Stepwise substitution of a nanobody against the ribonuclease VapC

The target, ribonuclease VapC from Hyphomicrobiales: MSRFVVDASIVLKWFFDEGDRAEARALLASGASLLAPTLVQAEVANALWKKKRAGAMTVEDAIHICAQLPPFFQRLFPVEPLLPVAIELSFRLDHAIYDCIYLSLARETDCPFLTADRRLARKAAGERDLPPILSLDHWRP

The starting nanobody (VHH), 115 residues long: QVQLQESGGGLVQPGGSLRLSCAASGSEIGLISIGWYRQPPGKQREWVATIFMGVIKEYADSVKGRFAISRDNAKNTVYLQMNDLKPEDTAVYYCNAELKGSESWGQGTQVTVSS

Computed backbone of the complex, before any changes:
């Protein structure tokens, strides 16, 4: 059974048609084990707040979406233990801490990291101490 | 596992309305979506509408503006409100539940739109 760390960019594609939604939902339905830091919950909530400002989301629906997330993950990991490695990666890659928390989890669990963020994937390409960083086009072996 | 039971089908005149119900029972852990498909006479089953994670509503182009999907969380029931019905809407309507790693179908309910 495949295991992946996923970030909010993948999770949000389950709900919103911003390209690749069908592929993101195929991952969700596949039975693959999904991992994320608890940070993903805050990032999703913030994205729903942006949708509310555009008139596309009610507070009731946002609460419901967020309550439904935990069952789709094998595990949600606390952020604090991930920070030392995340800070090291952030400084080495010259990249914001939030994405590096996901990289820290991927390294710690030795799981490929799925992200729709092509800039992050390019920036981390070739890092020998990280598991593969994959796009939705290539999550299937 | 989720078991699904459809109800609310029947005979209706063109321009009329029907509301289909899909009652879900069993474990909903990992429930991704509940939706409606239909099989017209002599044709393949086609997608009609889906409610994804109880919130996001999606419709086939052929039914947009006429059909509305909704969910009553208290009754664990999904509805398909069908308005301005046309003869081409005649079909057996099936409820479908998609869960992580599995899928369930109801038995179907007949909708006939005829003069």
């Amino acid at each position: 059974m495949s295991r992946f760390v996923v970030d909010a960019s993948i999770v949000l594609k389950w709900f919103f048609d911003e390209g690749d939604r069908a592929e993101a939902r195929a991952l969700l339905a596949s039975g693959a084990s999904l991992l994320a830091p608890t940070l993903v919950q805050a990032e999703v909530a913030n994205a729903l707040w942006k949708k509310k400002r555009a008139g596309a989301m009610t507070v009731e629906d946002a609460i419901h979406i967020c309550a439904q997330l935990p069952p789709f993950f094998q595990r949600l990991f606390p952020v604090e233990p991930l920070l030392p490695v995340a800070i090291e990666l952030s400084f080495r890659l010259d990249h914001a801490i939030y994405d590096c928390i996901y990289l820290s989890l991927a390294r710690e669990t030795d799981c490929p990291f799925l992200t729709a963020d092509r800039r992050l994937a390019r920036k981390a390409a070739g890092e020998r101490d990280l598991p593969p960083i994959l796009s939705l086009d290539h999550w299937r072996p | 596992q989720v078991q699904l039971q459809e109800s609310g089908g029947g005979l209706v005149q063109p321009g009329g309305s029907l509301r289909l119900s899909c009652a879900a029972s069993g474990s909903e852990i990992g429930l991704i979506s509940i939706g409606w498909y239909r099989q017209p006479p002599g044709k393949q089953r086609e997608w009609v509408a889906t409610i994804f994670m109880g919130v996001i509503k999606e419709y086939a182009d052929s039914v947009k503006g006429r059909f509305a999907i909704s969910r009553d969380n208290a009754k664990n029931t999904v509805y398909l409100q069908m308005n301005d019905l046309k003869p081409e809407d005649t079909a057996v309507y099936y409820c479908n539940a998609e869960l992580k790693g599995s899928e369930s179908w109801g038995q179907g309910t007949q909708v006939t739109v005829s003069s």

The site lay mostly on helices of VapC. It offered nonpolar side chains in W14, F15, L28, A29, I65 and F72, positive charges in R21 and R25, and a polar stretch that included D61 and H64. Backbone groups were also accessible where the helix ending at A29 ran into the loop from S30 to A32. Residues are numbered sequentially along each chain, without an antibody numbering scheme. Every structure and every effect on binding described here was predicted by computation, and none was measured.

The starting nanobody used all three of its binding loops. In CDR1, I32 rested against target L28, A29 and F72. In CDR2, F52 sat among target W14, F15, R25 and L28, while M53 touched F15 and F72 and made a backbone hydrogen bond to H64. Further along, binder V55 lay against target D61, H64 and I65, and binder E58 formed salt bridges with R21 and R25. In CDR3, K100 hydrogen-bonded to the target backbone at L28 and A32, and G101 paired its own backbone with that of A29. Each step below was made from, and compared with, the best design up to that point, called the parent.

Step 1 combined F52L, M53G and V55I in CDR2, and computed binding went down sharply. The variant could not be placed reliably on the target, so only the old contacts offered clues. Leucine removed the aromatic ring that had met target W14 and F15, glycine removed the side chain that had reached F15 and F72, and isoleucine added bulk beside D61, H64 and I65. Lost nonpolar packing was a plausible cause, but the three effects could not be separated. The starting design remained the parent.

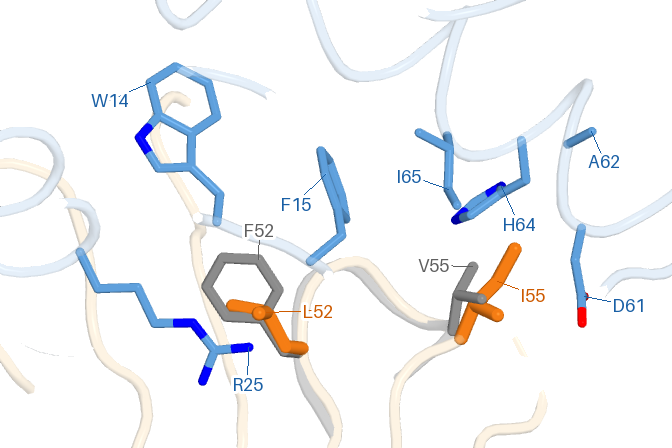
V55I and F52L, with the variant laid onto the parent's pose, showing old side chains in gray, new ones in orange, and target residues including W14, F15, R25, D61, H64 and I65 in blue. The close-ups each come from a single predicted structure, whose polar contacts are dashed; only those that persist from model to model count as bonds in the text.

In step 2, the pair F52Y and K100S was predicted to be deleterious. No dependable model of the complex emerged. Tyrosine kept the ring at binder position 52 but brought a hydroxyl into largely nonpolar surroundings, where burial is costly without a hydrogen-bond partner. Serine in CDR3 was probably too short to reach the target backbone at L28 and A32, or to lie against G31, as lysine had. Either substitution could have accounted for the loss, and neither was kept.

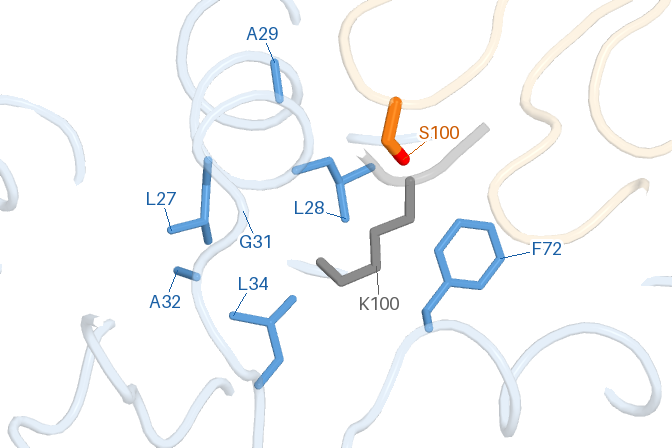
K100S, shown with target L27, L28, A29, G31, A32, L34 and F72.

Step 3 introduced V55K and I56F at adjacent CDR2 positions, and the variant outperformed the parent in silico. Valine had only rested against target D61, whereas lysine formed a salt bridge with it and still lay along H64. Isoleucine at position 56 had just grazed target F15 and R25, but phenylalanine settled against F15, D61, H64 and I65. Binder M53 also picked up a contact with target Q68. The likely reading was that a positive charge now complemented an acidic residue while a broad ring covered underused surface, though this step could not divide the credit. Both substitutions passed into the new parent.

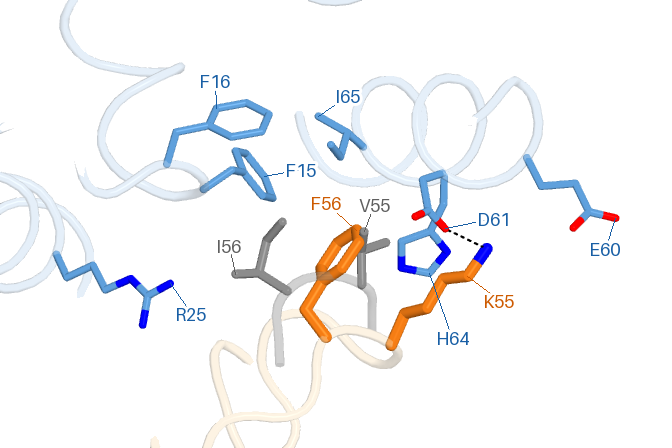
V55K and I56F beside target residues including F15, R25, D61, H64 and I65.

With E28L, G30L and I34M, all made in CDR1 in step 4, predicted affinity was higher. Binder positions 28 and 34 had no persistent contact with the target before or after. At position 30, glycine had only brushed target F72, and leucine now lay against both P71 and F72, whose rings make natural partners for an aliphatic side chain. Elsewhere, binder K55 gained a salt bridge with target E60, and binder K100 gained a hydrogen bond to the backbone of target S30. The contacts pointed toward G30L, although indirect effects of the other two were possible. All three were carried forward.

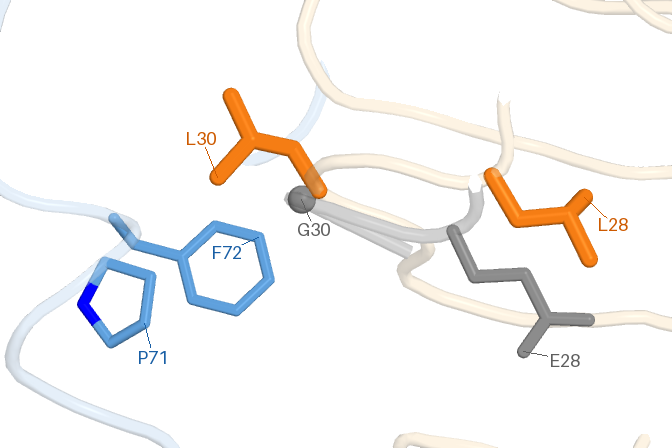
G30L and E28L, shown with target P71 and F72.

Step 5 made I32L, K55N and L99P, one in each loop, and the set was predicted to be strongly deleterious. The modelling gave no trustworthy arrangement of the two proteins. Leucine branches differently from isoleucine and may have fitted less well against target L28, A29 and F72. Asparagine lacked the charge that had paired with target E60 and D61. Binder L99 had hardly met target A29, but proline restricts the backbone and could have displaced its CDR3 neighbors K100 and G101. The parent was unchanged.

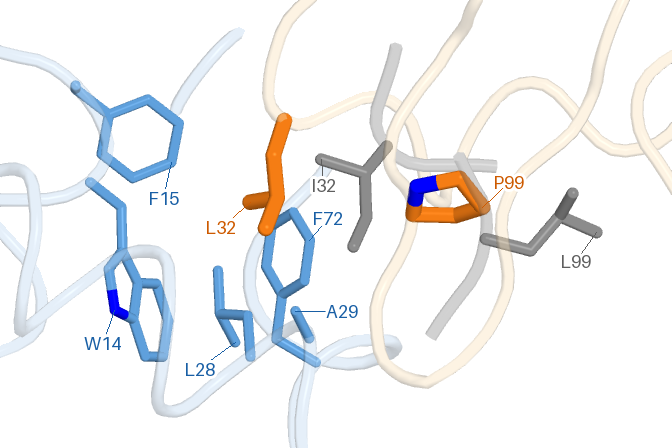
I32L and L99P with target W14, F15, L28, A29 and F72.

Step 6 was the single reversion L30G, and computed binding fell steeply. The packing against target P71 and F72 shrank to a faint touch on F72, and binder K100 lost its hydrogen bond to the backbone of target S30. Because binder L28 and M34 stayed in place, this step isolated the contribution of L30. The leucine probably helped by covering nonpolar surface, and it may also have made CDR1 less flexible than glycine did. L30 was retained.

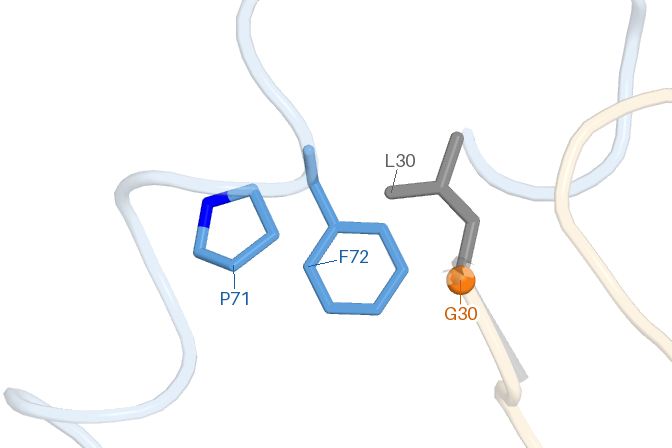
L30G next to target P71 and F72.

In step 7, E98Q alone was predicted to be beneficial. This CDR3 residue lay against target A29 both before and after, so the contacts did not explain the gain. Glutamine has nearly the shape of glutamate without its charge, and one possibility was that a neutral amide cost less to shield from water beside an alanine. The variant became the parent.

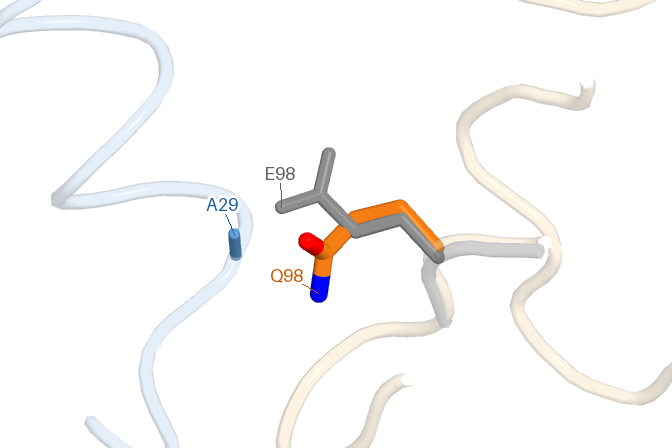
E98Q beside target A29.

Step 8 reverted one CDR2 position with K55V, and the variant underperformed in silico. In this parent, lysine formed a salt bridge with target D61 and leaned on H64. Valine touched D61 and I65 but offered no charge. The surrounding contacts shifted too: binder F56 traded target D61 and H64 for F16 and M57, binder L30 lost target F72, and binder I29 gained target P71. Lysine therefore had value of its own, plausibly through charge pairing and through keeping the neighboring ring in position. It stayed in the parent.

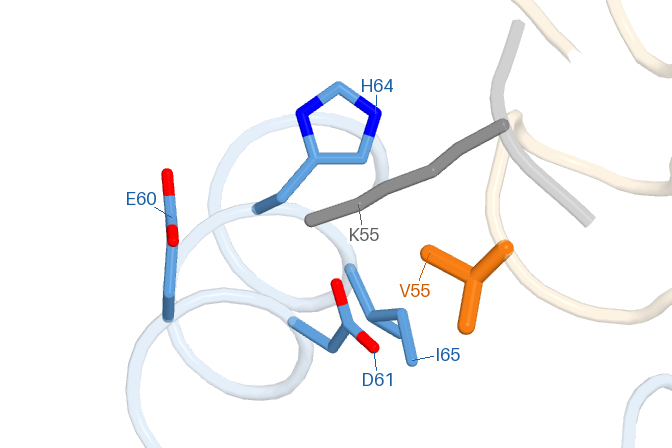
K55V with target E60, D61, H64 and I65.

F56S, Q98G and G101D came together in step 9, and predicted affinity was much lower. The position of the variant on the target was left uncertain. Serine was unlikely to cover the surface that the ring had occupied on target F15, D61, H64 and I65, and glycine at position 98 left no side chain to meet A29. Binder G101 had been pairing its backbone with target A29 and S30, a close approach that a charged side chain might have obstructed. None of the three was adopted.

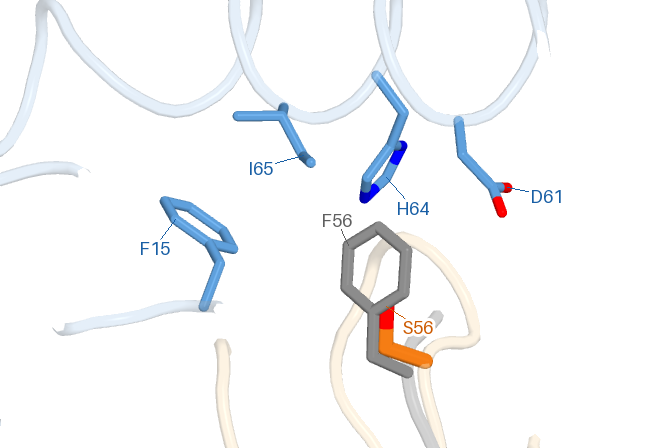
F56S, with the variant laid onto the parent's pose, near target F15, D61, H64 and I65.

Step 10 tried F52W, F56L and G101L, which underperformed the parent in silico by a wide margin. All three new residues were hydrophobic, yet no convincing complex was predicted. Tryptophan may have been too large for the space among target W14, F15, R25 and L28. Leucine at position 56 lacked the flat face of phenylalanine, and leucine at 101 added bulk where the two backbones met. The result suggested that shape mattered as well as nonpolar character, without showing at which position. The parent stood.

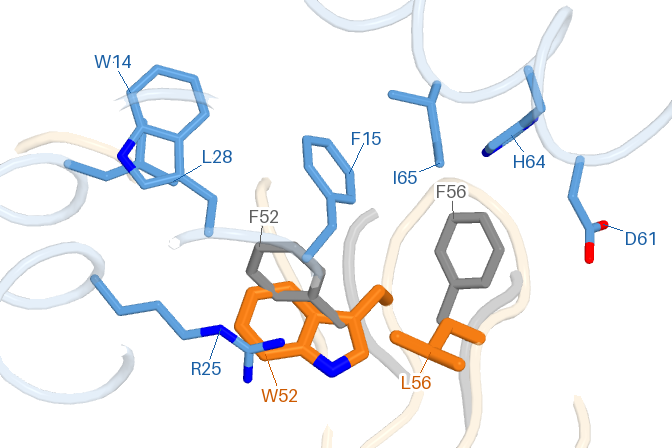
F52W and F56L, superimposed on the parent's pose, among target W14, F15, R25, L28, D61, H64 and I65.

After L30I and Q98Y in step 11, computed binding went far down. There was no reliable structure from which to read new contacts. Isoleucine branches close to the backbone and might not have reached target P71 and F72 as leucine had, while tyrosine put a large ring where glutamine had fitted against target A29. L30I looked the milder substitution, but that was no evidence that it was harmless. Both were discarded.

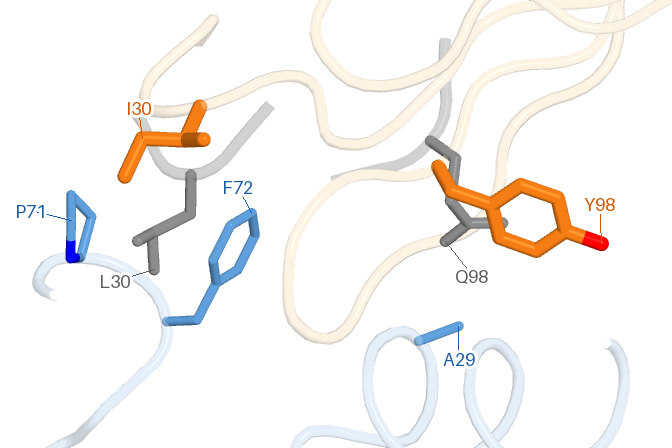
L30I and Q98Y with target A29, P71 and F72.

Step 12 paired F52S with E58L in CDR2 and was predicted to be highly deleterious. The variant found no well-defined place on VapC. In the parent, both residues had engaged target R25: F52 lay against it along with W14, F15 and L28, and E58 formed salt bridges with it and with R21. A small polar residue in place of the ring, and a nonpolar one in place of the acid, presumably gave up both kinds of complementarity at once. The parent was kept.

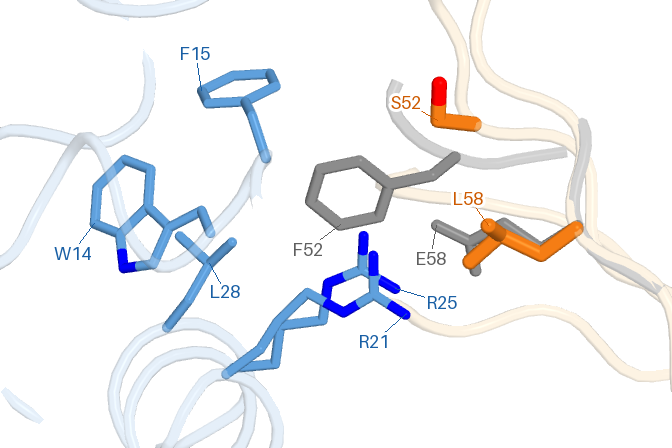
F52S and E58L, overlaid on the parent's pose, with target W14, F15, R21, R25 and L28.

In step 13, I32T, E58H and S102F left predicted affinity far below that of the parent. The modelled complex was too uncertain to interpret. Threonine brought a smaller, more polar side chain to the CDR1 position facing target L28, A29 and F72. Histidine could not supply the negative charge that had suited target R21 and R25. In CDR3, S102 had only skimmed target A29, and whether a ring had room there was unclear. No single cause could be assigned, and the set was dropped.

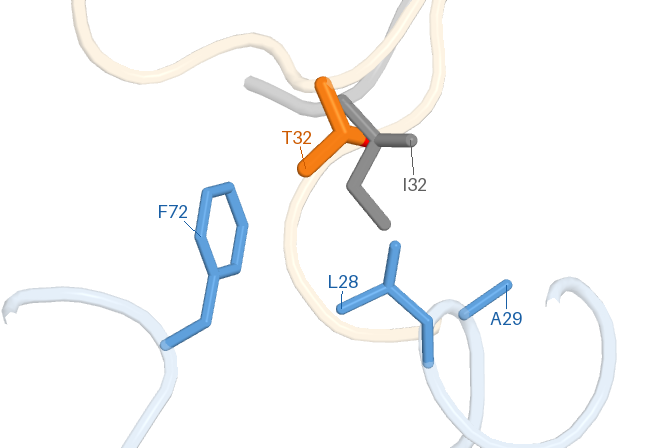
I32T, with the variant placed on the parent's pose, beside target L28, A29 and F72.

Step 14 restored three starting residues through L30G, K55V and F56I, and computed binding dropped greatly. Glycine kept only a slight touch on target F72. Valine lay against target D61, H64 and I65 without a salt bridge, and isoleucine reached F15 but no longer D61, H64 or I65. Binder K100, although unchanged, lost its hydrogen bonds to the target backbone at L28 and S30. The result agreed with the single reversions in steps 6 and 8, and it illustrated how substitutions in two loops could alter the modelled contacts of the third. The parent did not change.

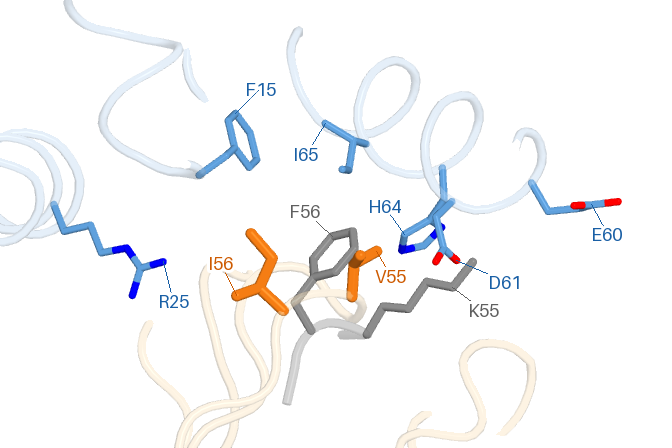
K55V and F56I with target F15, R25, E60, D61, H64 and I65.

Step 15 made the single substitution F56R, which was predicted to be severely deleterious. No credible placement on the target was obtained. Arginine might have seemed a reasonable partner for target D61, but the phenylalanine had also lain against F15, H64 and I65, and binder K55 already paired with the acid. This position apparently needed nonpolar packing more than another positive charge. F56 was retained.

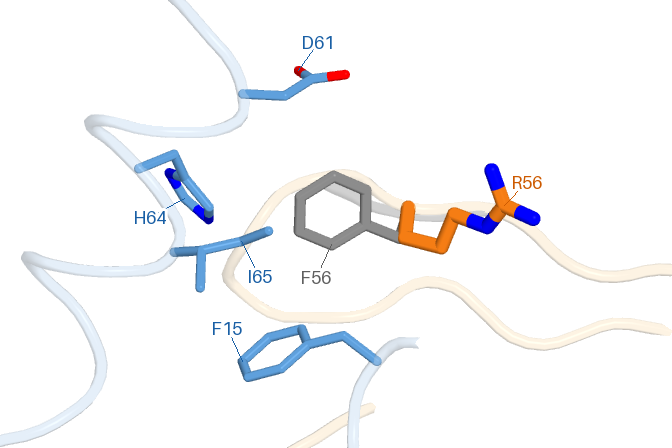
F56R, laid onto the parent's pose, among target F15, D61, H64 and I65.

The best design overall was the parent established in step 7, carrying E28L, G30L, I34M, V55K, I56F and E98Q. It far outperformed the starting nanobody in silico, and its interface was predicted with confidence.

Its sequence: QVQLQESGGGLVQPGGSLRLSCAASGSLILLISMGWYRQPPGKQREWVATIFMGKFKEYADSVKGRFAISRDNAKNTVYLQMNDLKPEDTAVYYCNAQLKGSESWGQGTQVTVSS

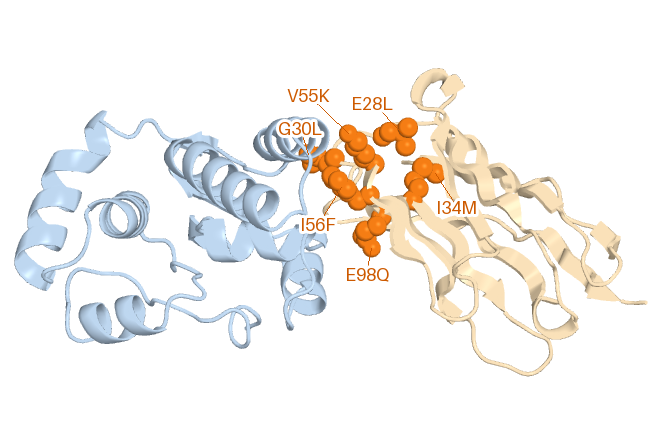
The whole final complex, with the target in pale blue, the binder in pale orange, and the side chains that differ from the start as orange spheres.

Against this target, the predictions favored closely fitted nonpolar side chains supported by matched charges. In CDR1, that meant leucine at binder position 30 against target P71 and F72, and isoleucine at 32 against L28, A29 and F72. In CDR2, it meant phenylalanine at 52 against target W14, F15, R25 and L28, methionine at 53 against F15, Q68 and F72, and phenylalanine at 56 against F15, D61, H64 and I65. The favored charges were a positive one at binder position 55, facing target D61, and a negative one at 58, facing R21 and R25. In CDR3, neutral glutamine was preferred to glutamate at 98, while K100 and G101 hydrogen-bonded to the target backbone between L28 and A32.

The evidence was firmest for binder L30, K55, F56 and Q98, each tested by a single substitution. Positions 32, 52, 53, 58, 100 and 101 were changed only in combinations, and E28L and I34M were never shown to help on their own. The predictions argued against removing the side chain at 30, replacing the lysine at 55 with a small nonpolar residue, or exchanging the ring at 56 for a charge. With less certainty, they also disfavored reshaping the nonpolar residues at 32, 52 and 53, losing the acid at 58, shortening K100 or adding a side chain at G101.